# Antibody design at a charged surface of a soybean auxin-induced protein

One arginine stands out on the target, an auxin-induced protein from Glycine subgen. Soja: the starting antibody Fv meets it with aromatic rings, hydrogen bonds and a salt bridge. An acidic loop and the target's N-terminal tail also contribute to the site.

Target sequence: MDEDAPPQKRLKAPEVAIKVQMQGIAVVRAVNLTTLDGYDQLVDELEKMFDIKGQLQNKNKWVVLYADDDGDTILVGDEPWPEFCQVVRRILICSSQAVHY

Starting Fv: VH: EVQLVESGGGLVQPGGSLRLSCAASGFDVWFNIVHWVRQAPGKGLEWVASIDASDDDTYYADSVKGRFTISADTSKNTAYLQMNSLRAEDTAVYYCARLPGRRGENYWGQGTLVTVSS VL: DIQMTQSPSSLSASVGDRVTITCRASQSISSYLAWYQQKPGKAPKLLIYSATSLQSGVPSRFSGSRSGTDFTLTISSLQPEDFATYYCQQNYSSRYTFGQGTKVEIK

Predicted structure:
């Protein structure tokens, strides 16, 4: 179990918050994962910061992606929340029709 | 479709400089890590450098540290490899790539040849 | 840096043979290892990631395994199109390294 966890030496000193960008919006925002208990709260916070309340529930329109510390592109929600928090480097909110990943 | 296209290779004399470009499409260089990997003629693969453009987090192989600089211009969606103080042993095909971690991400460009010769 | 020692450097085998290539890490790298196939004039092709995970589109005759710091790529029944050079690569460290390569020649 522990030998499959990401090595601590790949992690930079913890940033206060994880950078988030929404496709088509130039401003990069930040979310502090340490104040959240799971993906439902993350989605709420993302909707709040981009003023799109309720819209991320529409999977036909939006997808939420993250890059891990190896640079992989991964769909948010694929793994247990504690593991996600250890590896996430940045988050991208994309149109589902414009996704090329 | 993810694509990576290298350019800028050519013939250069020892001690010279060259800048390689890696034009990306189908993903943002801000979002993913871009790597350079080289292969000398008839030899194996050698990892060269990587960049996480979101925070300018860069890493280099010992063989190139101090001579090569990786960078990115997110407005052009392009990564660069500035190669200075070139040596004959830097002669290789240079690839830019997205390399796997815990997932099977794997994208390579076609490569660009750098020849360092008098 | 983490050194990846591949063996053998080359091998010759017949179609249908079981082929085993090994790669040893100079320190623990957990399961952060990939295997690539490369044919002349082409970019490498990913076969296995995370030591044992088969990449989409890769034939099931390819498999990877791990025992401590020893990693193995197995081709269960060698085919003519498997003539290539194979590389292991660790991504445990931010400073990636490749093995030296194994050239597989078909008799």
């Amino acid at each position: 179990m522990d030998e499959d966890a990401p090595p601590q030496k790949r992690l930079k000193a913890p940033e206060v918050a994880i950078k988030v960008q929404m496709q088509g919006i130039a401003v990069v925002r930040a979310v502090n994962l340490t104040t959240l208990d799971g993906y439902d709260q993350l989605v709420d916070e993302l909707e709040k910061m981009f003023d799109i309340k309720g819209q991320l529930q529409n999977k036909n329109k939006w997808v939420v992606l993250y890059a891990d510390d190896d640079g992989d592109t991964i769909l948010v929600g694929d793994e247990p929340w504690p593991e996600f928090c250890q590896v996430v480097r940045r988050i991208l909110i994309c149109s589902s029709q414009a996704v090329h990943y | 479709e993810v694509q990576l296209v290298e350019s800028g290779g050519g013939l250069v004399q020892p001690g010279g400089s060259l800048r390689l470009s890696c034009a990306a499409s189908g993903f943002d260089v801000w979002f993913n890590i871009v790597h350079w990997v080289r292969q000398a003629p008839g030899k194996g693969l050698e990892w060269v450098a990587s960049i996480d453009a979101s925070d300018d987090d860069t890493y280099y192989a010992d063989s190139v540290k101090g001579r090569f600089t990786i960078s990115a211009d997110t407005s052009k969606n392009t990564a660069y490899l500035q190669m200075n103080s070139l040596r004959a042993e830097d002669t290789a095909v240079y690839y830019c790539a997205r390399l796997p971690g815990r997932r099977g991400e794997n994208y390579w460009g076609q490569g660009t040849l750098v020849t360092v010769s008098s | 840096d983490i050194q990846m020692t591949q063996s053998p450097s080359s091998l010759s085998a017949s179609v249908g043979d079981r082929v085993t290539i090994t790669c040893r890490a100079s320190q623990s790298i957990s399961s952060y290892l990939a295997w690539y196939q490369q044919k002349p004039g082409k970019a490498p092709k990913l076969l296995i990631y995370s030591a044992t995970s088969l990449q989409s589109g890769v034939p099931s005759r390819f498999s990877g395994s791990r025992s401590g710091t020893d990693f193995t790529l197995t081709i269960s029944s060698l085919q003519p199109e498997d003539f290539a050079t194979y590389y292991c690569q660790q991504n445990y460290s931010s400073r990636y390294t490749f093995g030296q390569g194994t050239k597989v020649e078909i008799k």

Every structure and binding outcome here is computed, not measured. Binder residues are labelled heavy or light, and numbering runs sequentially along each chain.

## Round 1: heavy G101T + light S30T

Modeling suggests that these swaps cost much of the affinity, and no reliable complex emerges. Beforehand, the backbone of heavy Gly101 in CDR-H3 hydrogen-bonds to target Asp72, and light Ser30 bonds to the backbone of target Glu3. A branched threonine may not fit where glycine sits, but neither swap is tested alone.

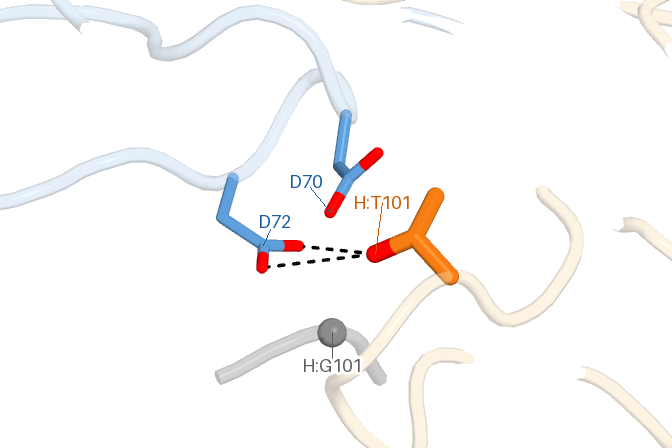
Heavy G101T near target Asp70 and Asp72, with the old residue gray, the new one orange and the target's residues blue. The close-ups each come from a single predicted structure, whose polar contacts are dashed; a bond that most other predictions lack is treated as absent in the text.

## Round 2: light Y32R

This swap improves predicted binding and becomes the running best. In CDR-L1, light Tyr32 rests against target Pro7, whereas arginine forms a salt bridge with target Asp70. A long, positive side chain appears to suit the acidic loop.

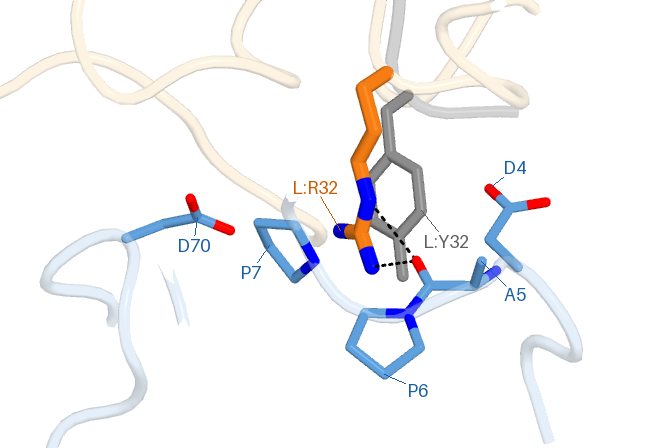
Light Y32R with target Asp4, Pro6, Pro7 and Asp70.

## Round 3: heavy G26L + light Y96K

The pair likely makes the binder neither tighter nor looser, and is not kept. Heavy Gly26 only grazes target Tyr101, while leucine lies against target Ala98. Light Tyr96 brushes target Asp70, and lysine finds no lasting partner. Elsewhere, gains such as heavy Asp28 against target Leu92 may offset the lost hydrogen bonds from heavy Asn32 to target Gly71 and Thr73.

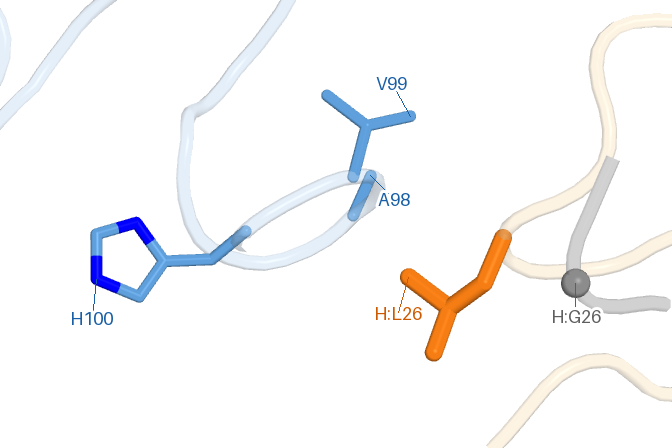
Heavy G26L beside target Ala98, Val99 and His100.

## Round 4: heavy R102K + heavy R103F

With these swaps in CDR-H3, predicted affinity falls, so both arginines stay. Heavy Lys102 keeps the salt bridge to target Asp68 and the backbone bond to Asp72, and heavy Phe103 still sits against target Asp72 and Ile74. The contacts do not explain the loss, though less positive charge beside an acidic surface may contribute.

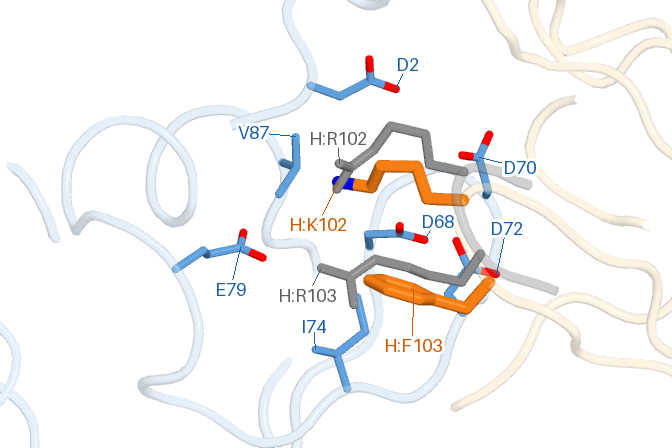
Heavy R102K + R103F among target Asp68, Asp72, Ile74 and Glu79.

## Round 5: heavy P100D

Modeling indicates a large loss of affinity, with no dependable binding mode, and the swap is dropped. Heavy Pro100 only skims target Asp72. Aspartate may be repelled there, or CDR-H3 may need proline's rigidity.

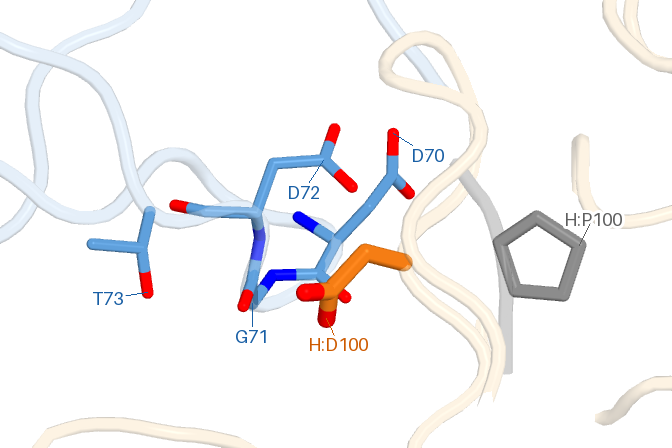
Heavy P100D, laid onto the earlier pose, near target Asp70, Gly71, Asp72 and Thr73.

## Round 6: heavy S54A + heavy E105D

This pair improves predicted binding and is carried forward. In CDR-H2, heavy Ala54 gives up serine's hydrogen bond to target Arg90 but still lies against it and keeps a backbone bond to target Lys19. The shorter heavy Asp105 loses glutamate's contact with target Thr73 and remains near the like-charged Asp72.

New salt bridges link heavy Asp55 to target Arg90, and heavy Arg102 to target Asp69 and Asp70. The benefit may therefore be indirect, and neither swap can claim it alone.

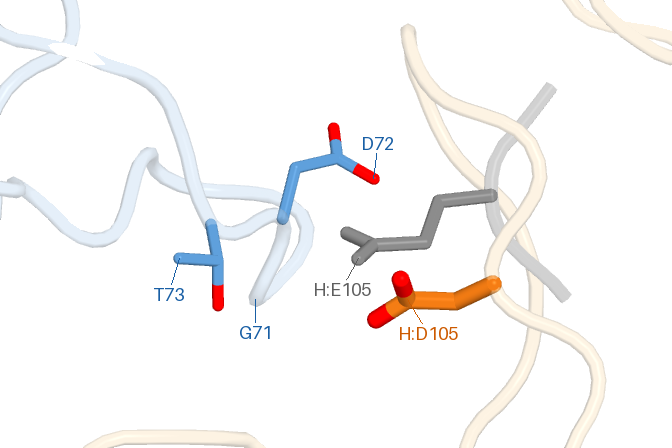
Heavy E105D beside target Gly71, Asp72 and Thr73.

## Round 7: heavy R102K + heavy N106S + light S31D + light R32Y

These swaps likely make a far looser binder than the running best, which stands. Heavy Lys102 keeps its backbone bond to target Asp72 but loses arginine's bridges to Asp68, Asp69 and Asp70 and its contact with Val87. Light Tyr32 replaces a salt bridge to target Asp70 with a hydrogen bond and packing. The other swapped positions have no stable partner before or after, so weaker charge pairing is the probable cause.

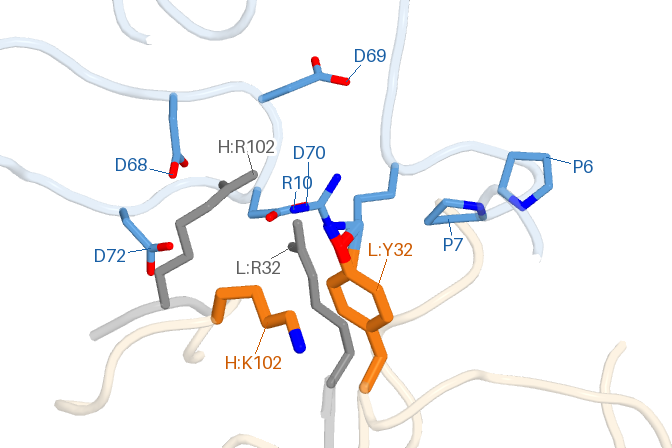
Heavy R102K + light R32Y with target Pro7, Asp68, Asp69, Asp70 and Asp72.

## Round 8: heavy D57E

When this swap goes into CDR-H2, predicted affinity holds, and the running best is unchanged. Either acid bridges to target Arg89, suggesting that the extra length is tolerated. Elsewhere, heavy Trp30 gains contact with target Val28, while light Arg66 loses its bridge to target Asp4.

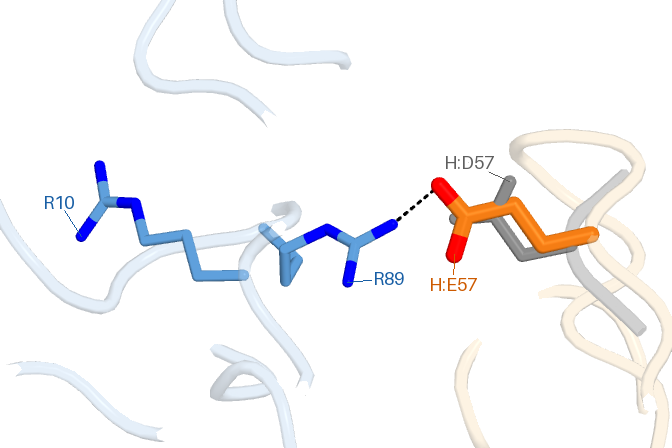
Heavy D57E near target Arg10 and Arg89.

## Round 9: heavy D57E + heavy N106S + light S31D + light Y92S

Modeling suggests that the binder gains affinity, and this set becomes the running best. Heavy Glu57 now bridges to target Lys12 as well as Arg89. Light Ser92 in CDR-L3 trades tyrosine's packing against target Pro7 for a faint touch on Pro7 and Lys9. Heavy 106 and light 31 still make no lasting contact.

Heavy Asp105 gains a hydrogen bond to the backbone of target Thr73, while heavy Arg103 loses its backbone bond to target Asp72. Since heavy D57E alone is neutral, the gain seems to need at least one companion swap.

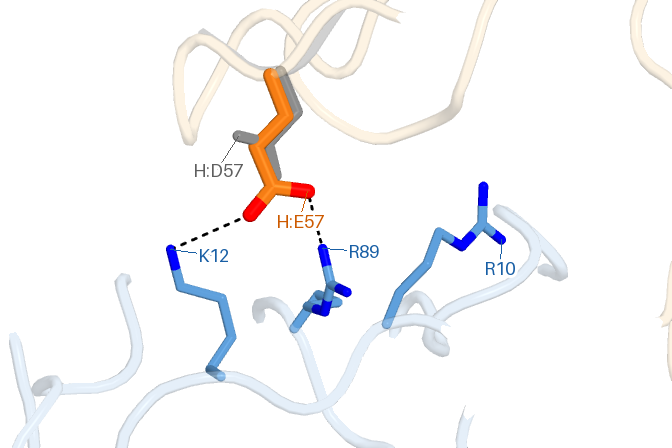
Heavy D57E with target Arg10, Lys12 and Arg89.

## Round 10: heavy L99P + light S28L + light S30R + light R32S

This set severely impairs predicted binding, yields no credible complex and is discarded. It removes the side chains that tie light Ser28 to target Asp2, light Ser30 to the backbone of target Asp4, and light Arg32 to target Asp70. Heavy Leu99 hardly meets target Asp70, but proline could distort CDR-H3. These effects cannot be separated.

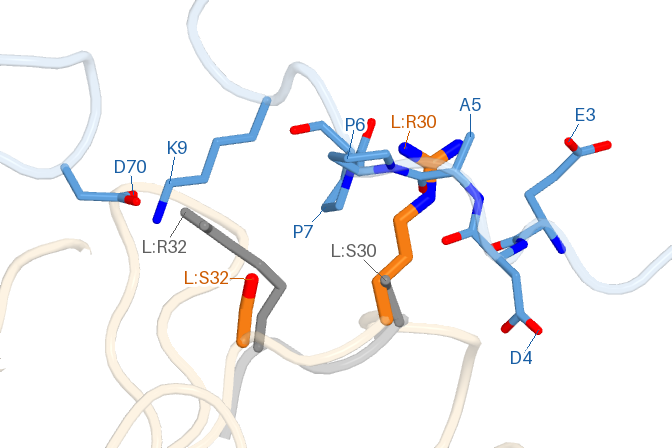
Light S30R + R32S, laid onto the earlier pose, near target Asp4, Pro7, Lys9 and Asp70.

## Round 11: heavy F31V + heavy I33S + light S30N + light R32Q

The result is likely a much looser binder, with no settled placement, and is not kept. In the running best, heavy Phe31 in CDR-H1 nestles among target Leu65, Tyr66, Ala67, Thr73, Arg90, Ile91 and Leu92, a largely hydrophobic patch that valine probably cannot fill. Heavy Ile33 lies against target Asp70 and Gly71, while light Ser30 and Arg32 engage target Asp4 and Asp70, so any of the swaps could contribute.

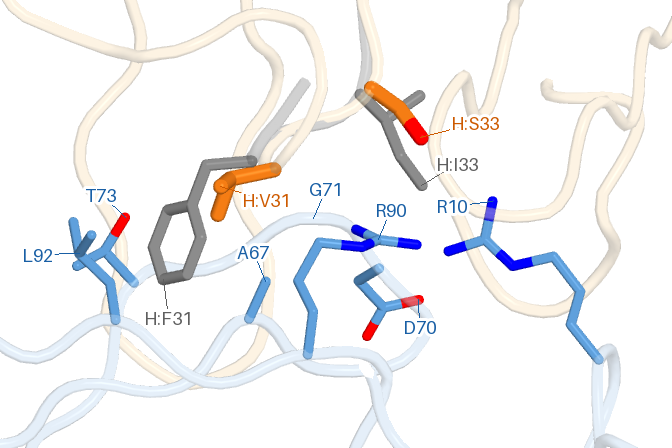
Heavy F31V + I33S, laid onto the earlier pose, with target Ala67, Asp70, Gly71, Arg90 and Leu92.

## Round 12: heavy Y59S + heavy P100Y + light S28N + light S92L

With these swaps, predicted affinity falls sharply and the binding mode becomes uncertain, so none is retained. Beforehand, light Ser28 hydrogen-bonds to target Asp2, while the others only graze the target: heavy Tyr59 at Arg10, heavy Pro100 at Asp72, and light Ser92 at Pro7 and Lys9. Those contacts explain little, but a loop-shaping role for the proline would fit both this result and round 5.

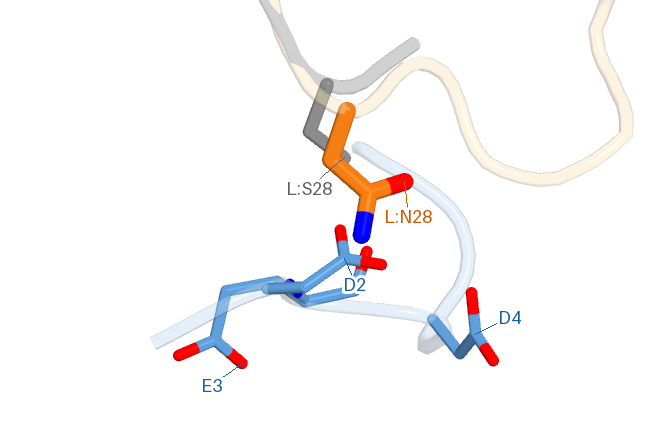
Light S28N, laid onto the earlier pose, beside target Asp2, Glu3 and Asp4.

## Round 13: heavy E57D + light R32Y + light S92Y + light S94T

Modeling points to a large loss of affinity, and the running best stands. Heavy Asp57 keeps the bridges to target Lys12 and Arg89, light Tyr92 returns to target Pro7, and light Thr94 stays marginal near target Arg10. Light Tyr32 touches target Pro7 but lacks the bridge to Asp70. That is a plausible cause given round 2, although heavy Arg102 and Asp105 also lose contact with target Val87 and Thr73, respectively.

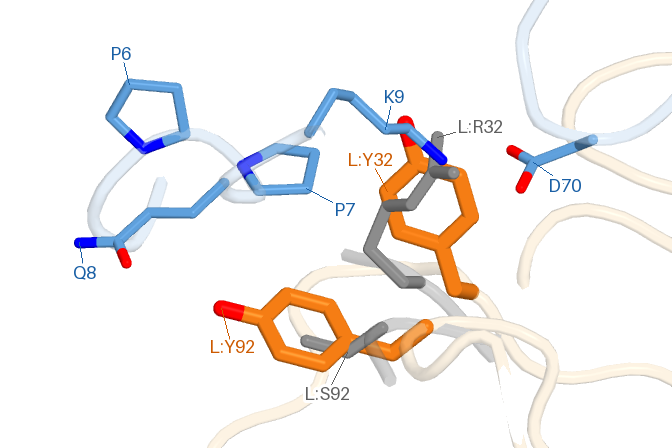
Light R32Y + S92Y with target Pro7, Gln8, Lys9 and Asp70.

## Round 14: heavy W30T

This single swap greatly impairs predicted binding, leaves no trustworthy complex and is dropped. Heavy Trp30 spreads across target Gln21, Val28 and Arg90. Threonine is presumably too small to replace that broad ring.

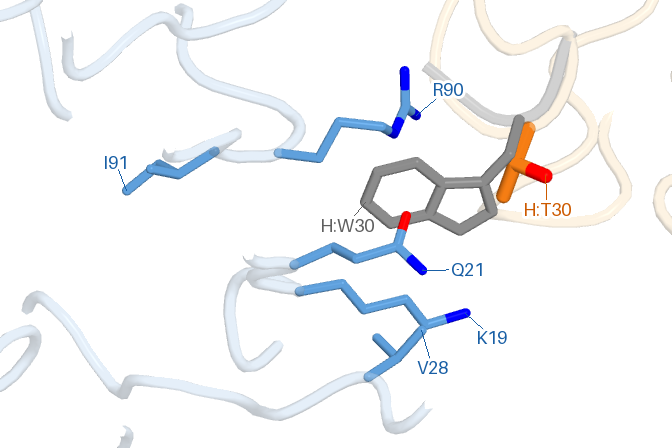
Heavy W30T, laid onto the earlier pose, near target Gln21, Val28 and Arg90.

## Round 15: heavy A54S + heavy R102K + heavy D105E + light S92Y

These swaps likely make the binder far looser and are set aside. Heavy Ser54 regains its hydrogen bond to target Arg90, heavy Glu105 adds packing against target Asp72, and light Tyr92 meets target Gln8. However, heavy Lys102 again loses target Asp68, Asp69, Asp70 and Val87. Heavy Asp52 also loses its bridge to target Arg89, and heavy Asp55 its bridge to target Arg90. The lost charge pairs seem to outweigh the gains.

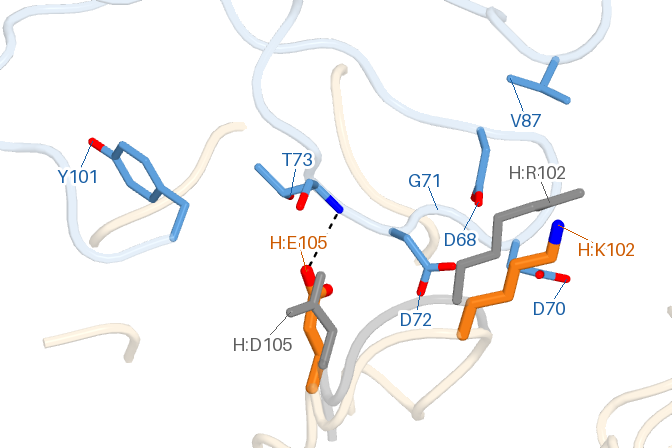
Heavy R102K + D105E among target Asp68, Asp70, Asp72, Thr73 and Val87.

## Round 16: light S92I + light S94V

When these swaps enter CDR-L3, predicted affinity falls, so the serines remain. Both serines only brush the target's tail, whereas light Ile92 forms a backbone-to-backbone hydrogen bond with target Lys9 and light Val94 presses against it. The added contacts do not explain the decline, but the lost bridge from framework residue light Arg66 to target Asp4 may contribute.

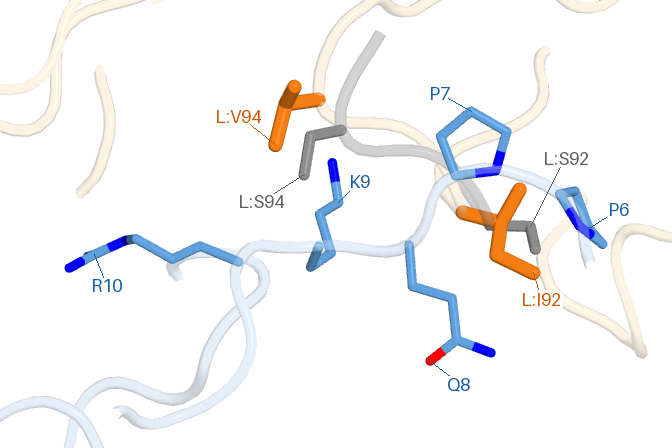
Light S92I + S94V beside target Pro7, Gln8, Lys9 and Arg10.

## The resulting design

The overall best comes from round 9 and carries heavy S54A + D57E + E105D + N106S and light S31D + Y32R + Y92S. It is predicted to bind far better than the start, with moderate confidence in the modelled interface.

Final Fv: VH: EVQLVESGGGLVQPGGSLRLSCAASGFDVWFNIVHWVRQAPGKGLEWVASIDAADDETYYADSVKGRFTISADTSKNTAYLQMNSLRAEDTAVYYCARLPGRRGDSYWGQGTLVTVSS VL: DIQMTQSPSSLSASVGDRVTITCRASQSISDRLAWYQQKPGKAPKLLIYSATSLQSGVPSRFSGSRSGTDFTLTISSLQPEDFATYYCQQNSSSRYTFGQGTKVEIK

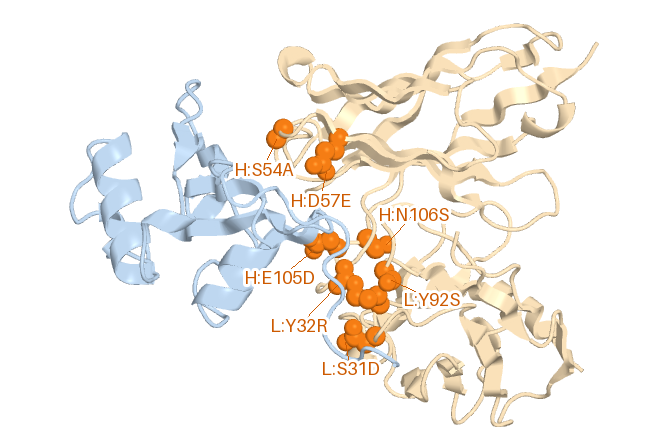
The final complex, with the target pale blue, the binder pale orange and side chains that differ from the start as orange spheres.

## What this target wants

The predictions favor large aromatics at heavy 30 and 31, against the strands around target Arg90. The case for heavy Trp30 rests on a single swap, and that for heavy Phe31 on its contacts and a combined change.

They also favor arginines at light 32 and heavy 102, facing target Asp68 to Asp70. Every variant with heavy Lys102 fares worse, though always alongside other swaps. Acids at heavy 52, 55 and 57 complement target Arg89, Arg90 and Lys12, and either acid serves at heavy 57. Heavy Ala54 and Asp105 are favored as a pair.

The models argue against aspartate at heavy 100 and, less directly, against otherwise disturbing heavy Pro100 or Gly101. Along the target's tail, they favor keeping serines at light 28 and 30, on evidence from combined swaps only, and avoiding paired branched hydrophobic residues at light 92 and 94.